Recognition of a tryptophan synthase subunit beta like protein by an antibody Fv

The target was a tryptophan synthase subunit beta like protein from Pseudomonadota, or possibly one domain of it. Its site was mostly helical, mixing acidic and basic side chains with a hydrophobic patch. All structures and outcomes here were computed, and none was confirmed by experiment.

Target sequence: MPYVKRDPDGSIVAVSQSPTDGCSESLDPGDPQLRQFLGALSSGRSELQASDQAFVRVLEDVVDLLIDKGVILFTELPGSAQEKIMLRQRLRSELGSALDLLGDD

Starting antibody: VH: QVQLQQSGAELVKPGASVKLSCKASGYAFTYYFMHWVKQRPGQGLEWIGEIYPFDGYTNYNQIFEGKATLTVDKSSTTAYLQLSSLTSEDSAVYYCARSRGGGRGFDYWGQGTSVTVSS VL: DIVMTQSPSSLTVTAGEKVTMTCKSSQSLYSEEYERNLLTWYQQIPGQPPKLLIYWASTRYSGVPDRFTGSGSGTDFTLTISSVQAEDLAVYYCQNNLSGLYTFGVGTKLELK

Folding the sequences together gives this model.
Amino acid sequence: MPYVKRDPDGSIVAVSQSPTDGCSESLDPGDPQLRQFLGALSSGRSELQASDQAFVRVLEDVVDLLIDKGVILFTELPGSAQEKIMLRQRLRSELGSALDLLGDD
Amino acid sequence: QVQLQQSGAELVKPGASVKLSCKASGYAFTYYFMHWVKQRPGQGLEWIGEIYPFDGYTNYNQIFEGKATLTVDKSSTTAYLQLSSLTSEDSAVYYCARSRGGGRGFDYWGQGTSVTVSS
Amino acid sequence: DIVMTQSPSSLTVTAGEKVTMTCKSSQSLYSEEYERNLLTWYQQIPGQPPKLLIYWASTRYSGVPDRFTGSGSGTDFTLTISSVQAEDLAVYYCQNNLSGLYTFGVGTKLELK
Repeated sequence: MPYVKRDPDGSIVAVSQSPTDGCSESLDPGDPQLRQFLGALSSGRSELQASDQAFVRVLEDVVDLLIDKGVILFTELPGSAQEKIMLRQRLRSELGSALDLLGDD
Repeated sequence: QVQLQQSGAELVKPGASVKLSCKASGYAFTYYFMHWVKQRPGQGLEWIGEIYPFDGYTNYNQIFEGKATLTVDKSSTTAYLQLSSLTSEDSAVYYCARSRGGGRGFDYWGQGTSVTVSS
Repeated sequence: DIVMTQSPSSLTVTAGEKVTMTCKSSQSLYSEEYERNLLTWYQQIPGQPPKLLIYWASTRYSGVPDRFTGSGSGTDFTLTISSVQAEDLAVYYCQNNLSGLYTFGVGTKLELK
């Protein structure tokens, strides 16, 4: 049974599985306002995940820049870092090839 | 210094197979894709396929499936192109070329290997 | 498959003139992942392997003279040589780098009068 906290204008601002943490009102799990609140939280988490993926590409660009300038050799990275970078490059190529099959005329 | 050194010219009979080599040096072999490109006399460039030496992942141009096989030997940093069931249509110069990926293009090319298929 | 169409098939110009050639792809080459148009240009001098000139549609590869300029986006791309030199006699190829099929155009041959 979920418990909620509301602000002064009646909007749900928090949810808990117990009647603690300032969440004292129990609601039906199917309550429309509760569903709307949970949907908003899920959307915010998806945006963070997309940002993390973009940040990984920044890191790879920095590694490539350093290699291009002769500051490091790829083989100087820890073995596990090398493998993660090479795996990501292979996965991008595999995805690109698969998408071309779907979009072909 | 990055270098791709290809094997010497081949004169082969129709129906035979040939295996071309591309020895890589001066860079982290497993970090870069290796590509193969065909060029018939007086003609344009035709992409054959790619191999990722890290794990052996291959991707072929459909018209070369069954004709071309790409392999690597990581210990000798050498890439191979095998061509099977040769016909006169296979007479061409074959290039190896490396790519980092991410749309950066093929930045280093081998000198090419001429294959002539004649009866 | 992405089809790459180059035009014209050949150009004949006087040394020092400006040259423009085009490359059209059957689909957009813009990558949201890289925020770039994944189009490359190569120069092939007779008897030599191809050489990389331009990647990401407009980025010159290291050592390429600044008279070579790549431009365009989406499906329409242009290579411009601002003042053609004798050593620029070659065939120029564009290439798709988006789909993982790496399709080349048929090339534009540059000749000097």

Numbering is sequential along each chain. Antibody residues are marked VH or VL, and unmarked residues belong to the target. At the start, VH Tyr31, VH Phe33, VH Tyr52, VH Phe54 and VH Tyr57 lay along the helix spanning Glu83 to Glu94, while VH Arg100 paired with Asp64 and Asp68. Each candidate was made from, and compared with, the incumbent, the best design so far.

The first candidate combined VH Tyr57→Leu with VL Tyr34→Leu and underperformed in silico. VH Tyr57, in CDR-H2, had rested against Arg90, Ser93 and Glu94, and VL Tyr34, in CDR-L1, against Arg92. Flat rings may suit those arginines, but the candidate could not be placed reliably, and neither change could be singled out.

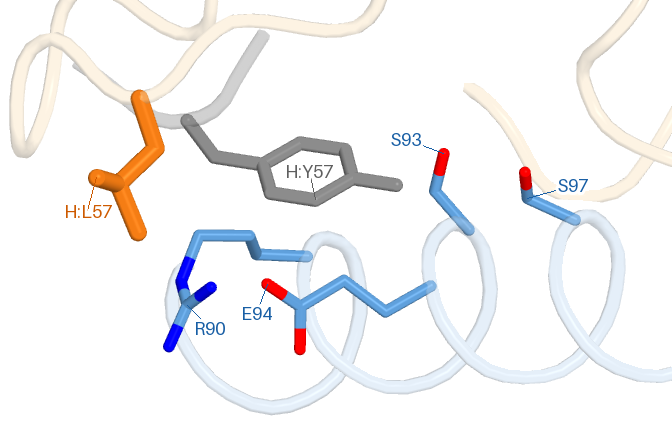
VH Tyr57→Leu beside Arg90, Ser93, Glu94 and Ser97, with the old side chain gray, the new one orange and target residues blue. The close-ups each come from a single predicted structure, whose polar contacts are dashed; the discussion ignores those that don't recur across predictions.

With VH Ala28→Asp, the modelled interface improved, and the change was kept. Alanine at this CDR-H1 position had only grazed Phe74 and Thr75, whereas aspartate packed against Thr75. The larger, polar side chain probably reached this edge of the site better. Elsewhere, VH Tyr57 gained a hydrogen bond to the Glu94 backbone.

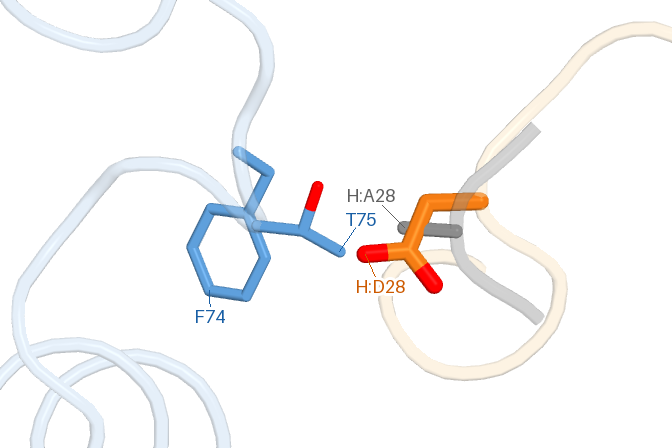
VH Ala28→Asp beside Phe74 and Thr75.

VL Ser99→Pro with VL Leu101→Arg, both in CDR-L3, outperformed the incumbent in silico and replaced it. Proline lay against Arg92 much as serine had. Leucine had offered Asp100 only a nonpolar surface, while arginine formed a salt bridge with it and also reached Gly96. Charge pairing was a plausible explanation, although proline may have helped by stiffening the loop.

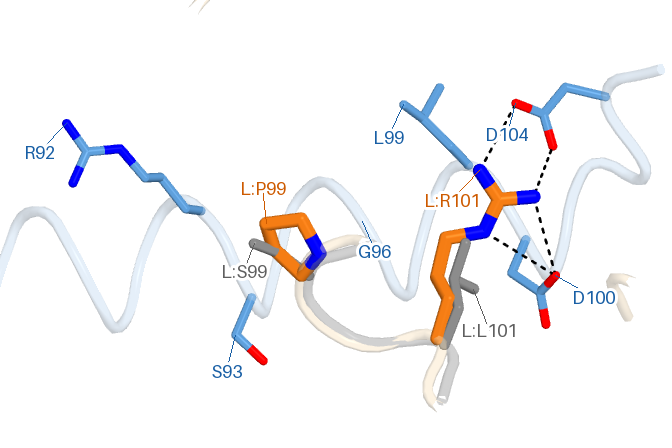
VL Ser99→Pro and VL Leu101→Arg near Arg92, Gly96, Leu99 and Asp100.

Pairing VH Thr30→Leu with VH Asn59→Ala left the modelled interface about level, and the incumbent stayed. Leucine in CDR-H1 remained at the fringe of Met86, as threonine had been. Alanine in CDR-H2 gave up a hydrogen bond to Ser97, which therefore seemed dispensable in this combination.

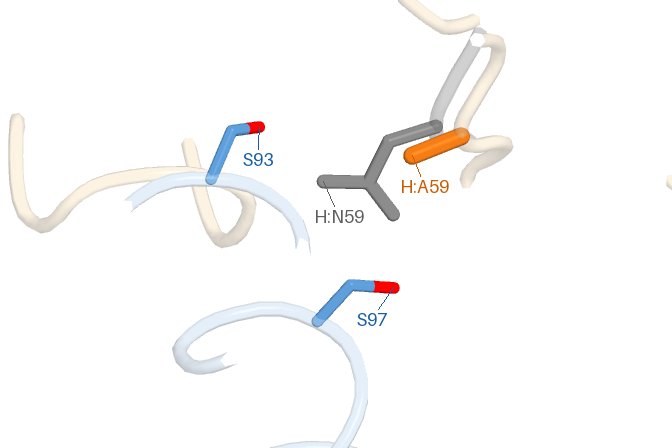
VH Asn59→Ala beside Ser93 and Ser97.

The modelled interface deteriorated with VH Gly102→Leu. This CDR-H3 glycine had scarcely met Gln89, and leucine packed against it. However, VL Tyr34 lost its hydrogen bond to Gln89 and VL Glu33 its packing on Arg92, suggesting that in this incumbent the added bulk disturbed its neighbours.

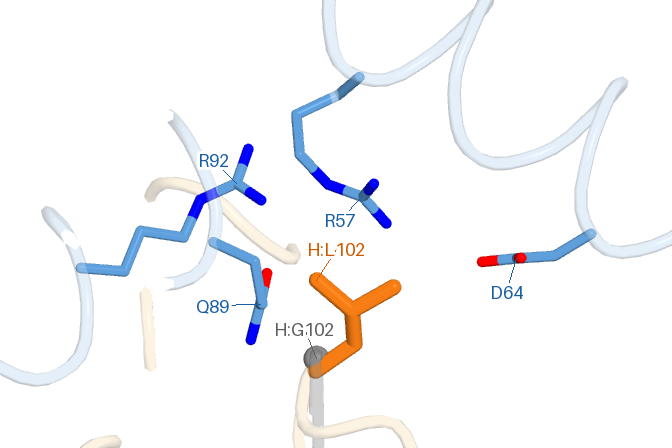
VH Gly102→Leu among Arg57, Asp64, Gln89 and Arg92.

A candidate carrying VH Asp55→Ser and VH Tyr57→Phe underperformed in silico. The CDR-H2 aspartate had formed a salt bridge with Arg90, whereas serine made no lasting contact. Phenylalanine preserved the ring packing but lacked the hydroxyl to bond with the Glu94 backbone. Either polar loss could have accounted for the decline.

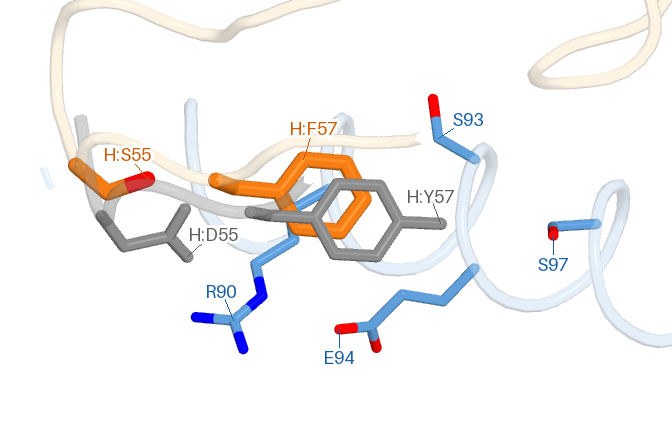
VH Asp55→Ser and VH Tyr57→Phe near Arg90, Ser93 and Glu94.

VH Tyr52→Leu with VL Glu33→Arg roughly matched the incumbent in silico and was not kept. Leucine in CDR-H2 retained contact with Met86 but lost Gln89 and Arg90. The charge reversal in CDR-L1 exchanged salt bridges to Arg88 and Arg92 for others to Glu60 and Asp61, while bringing positive charge near Arg57 and Arg92. This mixed patch apparently offered partners to either charge.

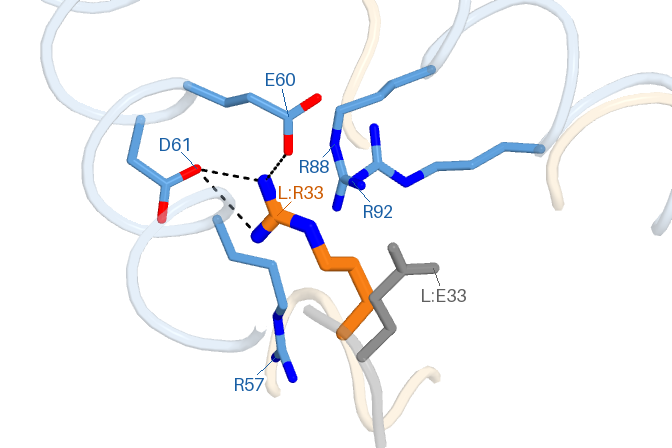
VL Glu33→Arg among Arg57, Glu60, Asp61, Arg88 and Arg92.

When VH Phe54→Leu accompanied VH Arg104→Leu, the modelled interface deteriorated sharply. The CDR-H2 phenylalanine had covered Glu83, Met86 and Leu87, and the CDR-H3 arginine had paired with Asp64 and Asp68. No dependable arrangement of the complex emerged, so the loss of the ring, the charge or both may have been responsible.

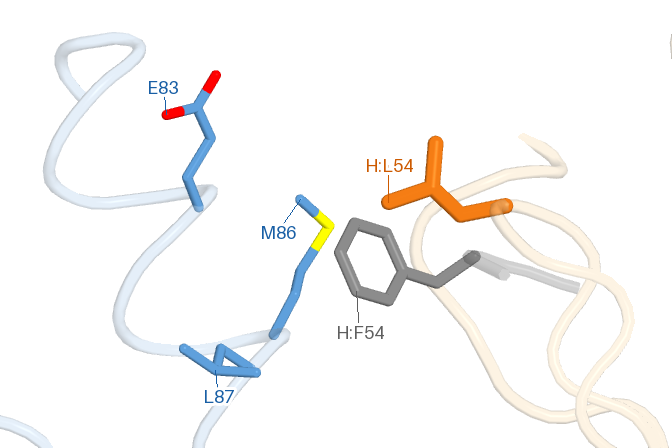
VH Phe54→Leu beside Glu83, Met86 and Leu87.

VH Gly101→Ser and VL Gly100→Ala together underperformed in silico. Serine in CDR-H3 only brushed Asp64 and Gln89, while alanine in CDR-L3 turned a marginal contact into packing against Ser93, Gly96 and Ser97. Elsewhere, VH Tyr52 lost its packing on Gln89, and VH Phe54 exchanged Leu87 for Phe74. These contacts did not clearly explain the result.

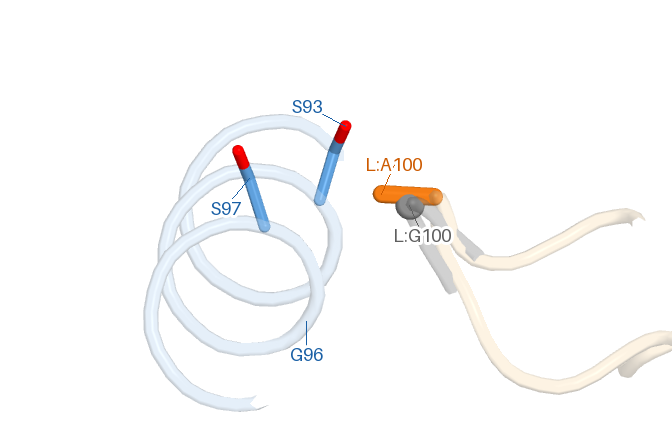
VL Gly100→Ala beside Ser93, Gly96 and Ser97.

On its own, VL Tyr34→Leu made little difference in silico, and the incumbent stood. Tyrosine had packed against Arg57 and Arg92 and formed hydrogen bonds with Gln89 and Arg92, whereas leucine hardly reached the arginines. This tolerance pointed to VH Tyr57→Leu as the likelier liability in the first candidate, although the incumbent had since changed.

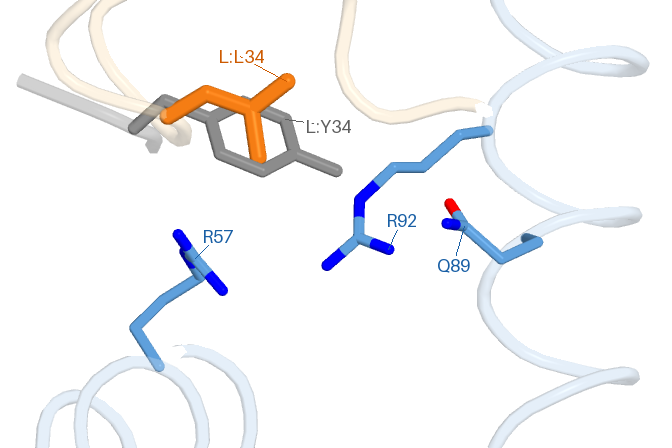
VL Tyr34→Leu near Arg57, Gln89 and Arg92.

Combining VH Phe33→Trp with VH Tyr52→Leu improved the modelled interface and gave a new incumbent. Tryptophan in CDR-H1 kept the contacts with Gln89 and Ser93 and extended to Arg90. Leucine held Met86 and Arg90 but released Gln89. The smaller residue may have made room for the larger ring, though neither change was tested alone. VH Asp28 also shifted from Thr75 to Phe74, bonding with its backbone.

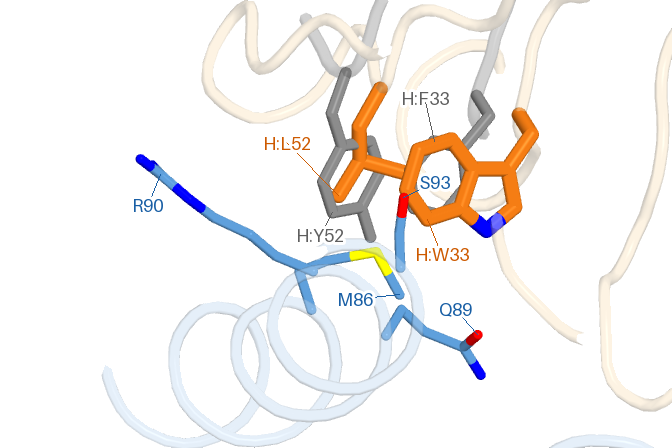
VH Phe33→Trp and VH Tyr52→Leu beside Met86, Gln89, Arg90 and Ser93.

VH Gly101→Leu with VH Arg104→Lys performed about as well as this incumbent in silico and was set aside. Leucine reached Gln89 where glycine had made no stable contact, and lysine formed a salt bridge with Asp64, which arginine by now only skirted. Packing was lost between VH Leu52 and Arg90 and between VH Arg100 and Asp64, perhaps cancelling the gains.

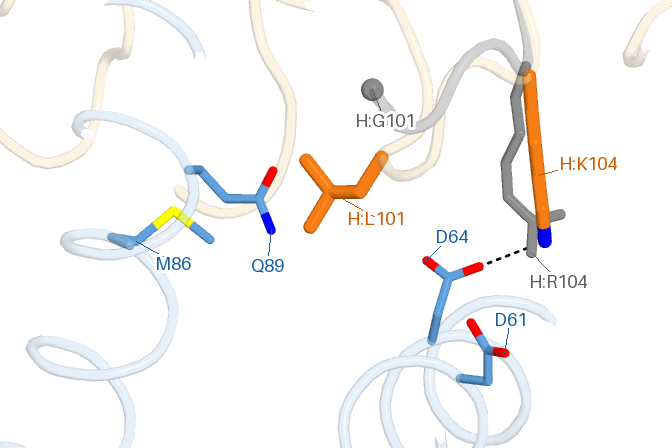
VH Gly101→Leu and VH Arg104→Lys near Asp61, Asp64, Met86 and Gln89.

Taken alone, VH Arg104→Lys left the modelled interface essentially unchanged. Arginine had been at the margin of Asp61 and Asp64, and lysine merely grazed Asp64. Either cation seemed acceptable at this loosely engaged position, and arginine remained.

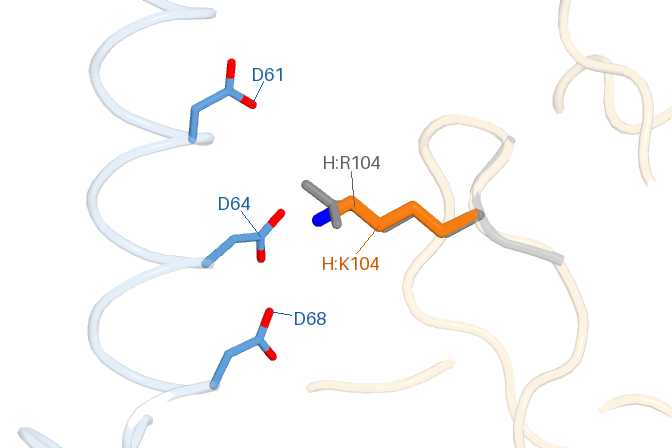
VH Arg104→Lys near Asp61, Asp64 and Asp68.

The candidate with VH Ser99→Gly and VH Gly101→Leu drew level in silico and was not adopted. Neither residue at VH position 99, in CDR-H3, engaged the target steadily. Leucine again met Gln89, and the same packing by VH Leu52 and VH Arg100 was lost, suggesting another even exchange.

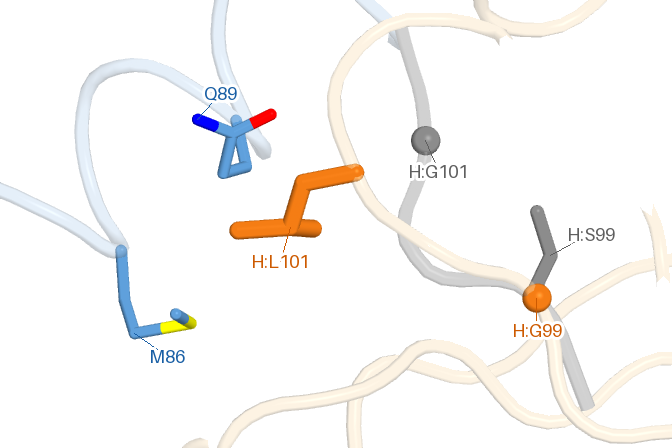
VH Ser99→Gly and VH Gly101→Leu with Met86 and Gln89.

By itself, VH Gly101→Leu neither improved nor worsened the modelled interface appreciably. Leucine packed against Gln89 and VH Arg104 gained a salt bridge to Asp61, while VH Leu52 parted from Arg90. The position evidently had room for bulk but did not reward it, and glycine stayed.

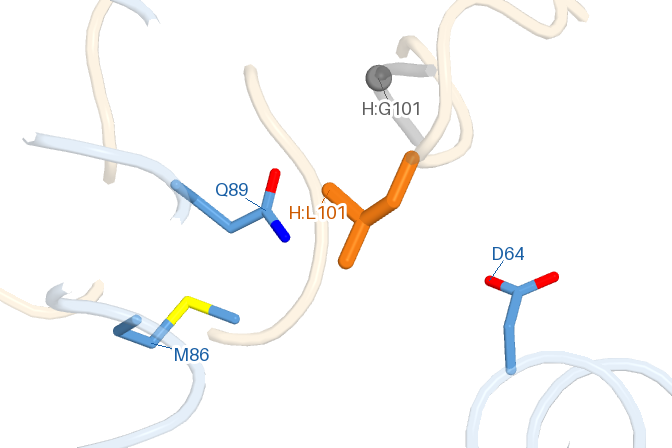
VH Gly101→Leu near Asp64, Met86 and Gln89.

VH Gly102→Leu with VH Arg104→Lys was about neutral in silico, leaving the incumbent in place. Leucine now lay against Asp64 and lysine paired with the same residue, while VH Arg100 lost its packing there. The earlier cost of this leucine thus seemed to depend on context, with either the lysine or the newer incumbent accommodating it.

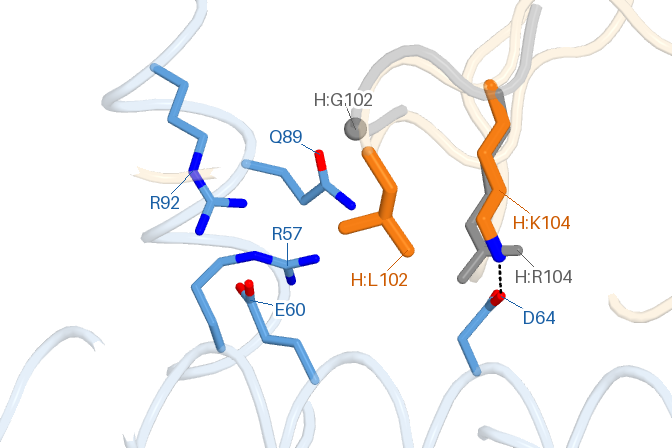
VH Gly102→Leu and VH Arg104→Lys near Arg57, Glu60, Asp64, Gln89 and Arg92, with the old binder laid onto the new pose.

VH Ser99→Gly alone brought no clear change in silico and was not kept. Neither serine nor glycine held a target contact. Indirect shifts, including VH Arg104 pairing with Asp61 and VH Leu52 leaving Arg90, appeared to have little net effect.

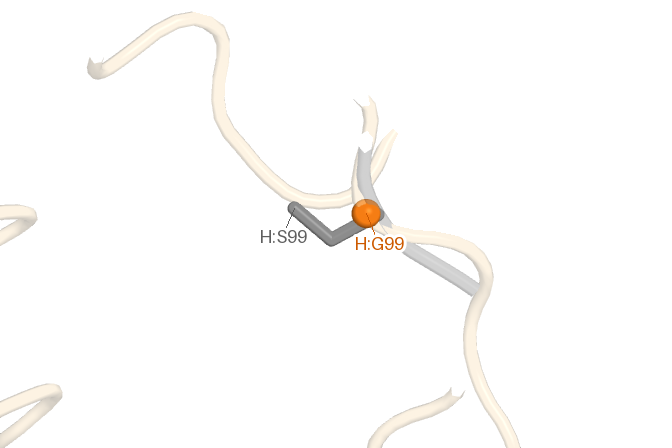
VH Ser99→Gly, with no target residue close enough to be drawn.

The best design overall carried VH Ala28→Asp, VH Phe33→Trp, VH Tyr52→Leu, VL Ser99→Pro and VL Leu101→Arg. It far outperformed the starting antibody in silico, and its interface was predicted with confidence.

Final antibody: VH: QVQLQQSGAELVKPGASVKLSCKASGYDFTYYWMHWVKQRPGQGLEWIGEILPFDGYTNYNQIFEGKATLTVDKSSTTAYLQLSSLTSEDSAVYYCARSRGGGRGFDYWGQGTSVTVSS VL: DIVMTQSPSSLTVTAGEKVTMTCKSSQSLYSEEYERNLLTWYQQIPGQPPKLLIYWASTRYSGVPDRFTGSGSGTDFTLTISSVQAEDLAVYYCQNNLPGRYTFGVGTKLELK

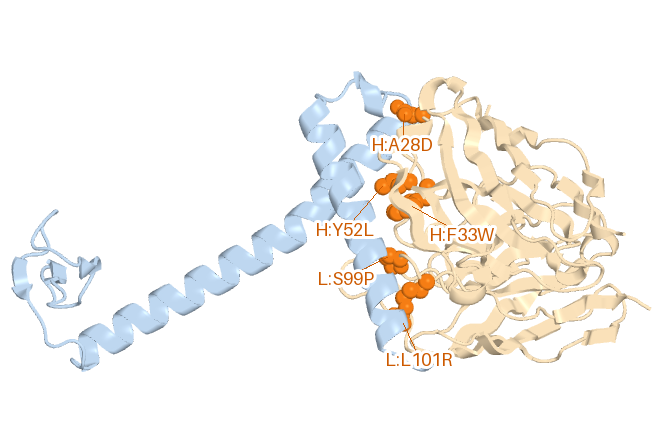
The whole final complex, with the target pale blue, the binder pale orange and side chains that differ from the start as orange spheres.

The predictions favoured a largely aromatic surface against the helix from Gln82 to Glu94, supplied by VH Trp33 paired with the smaller VH Leu52, alongside VH Phe54 and VH Tyr57. VH Tyr31 covered Ile67, Phe74 and Met86. Beside it, VH Asp28, the only change shown to help in isolation, provided a polar partner for the Phe74 backbone.

Around this core, the favoured design matched charges: VH Asp55 with Arg90, VH Arg100 with Asp68, and VL Arg101, introduced with VL Pro99, with Asp100. VL positions 33 and 34 appeared more permissive. The predictions argued against the paired changes that removed the ring at VH position 54 or 57, stripped the polar groups from VH positions 55 and 57, or replaced both VH Gly101 and VL Gly100. Leucine in place of a CDR-H3 glycine was neutral at best, so a new contact alone did not mean stronger predicted binding.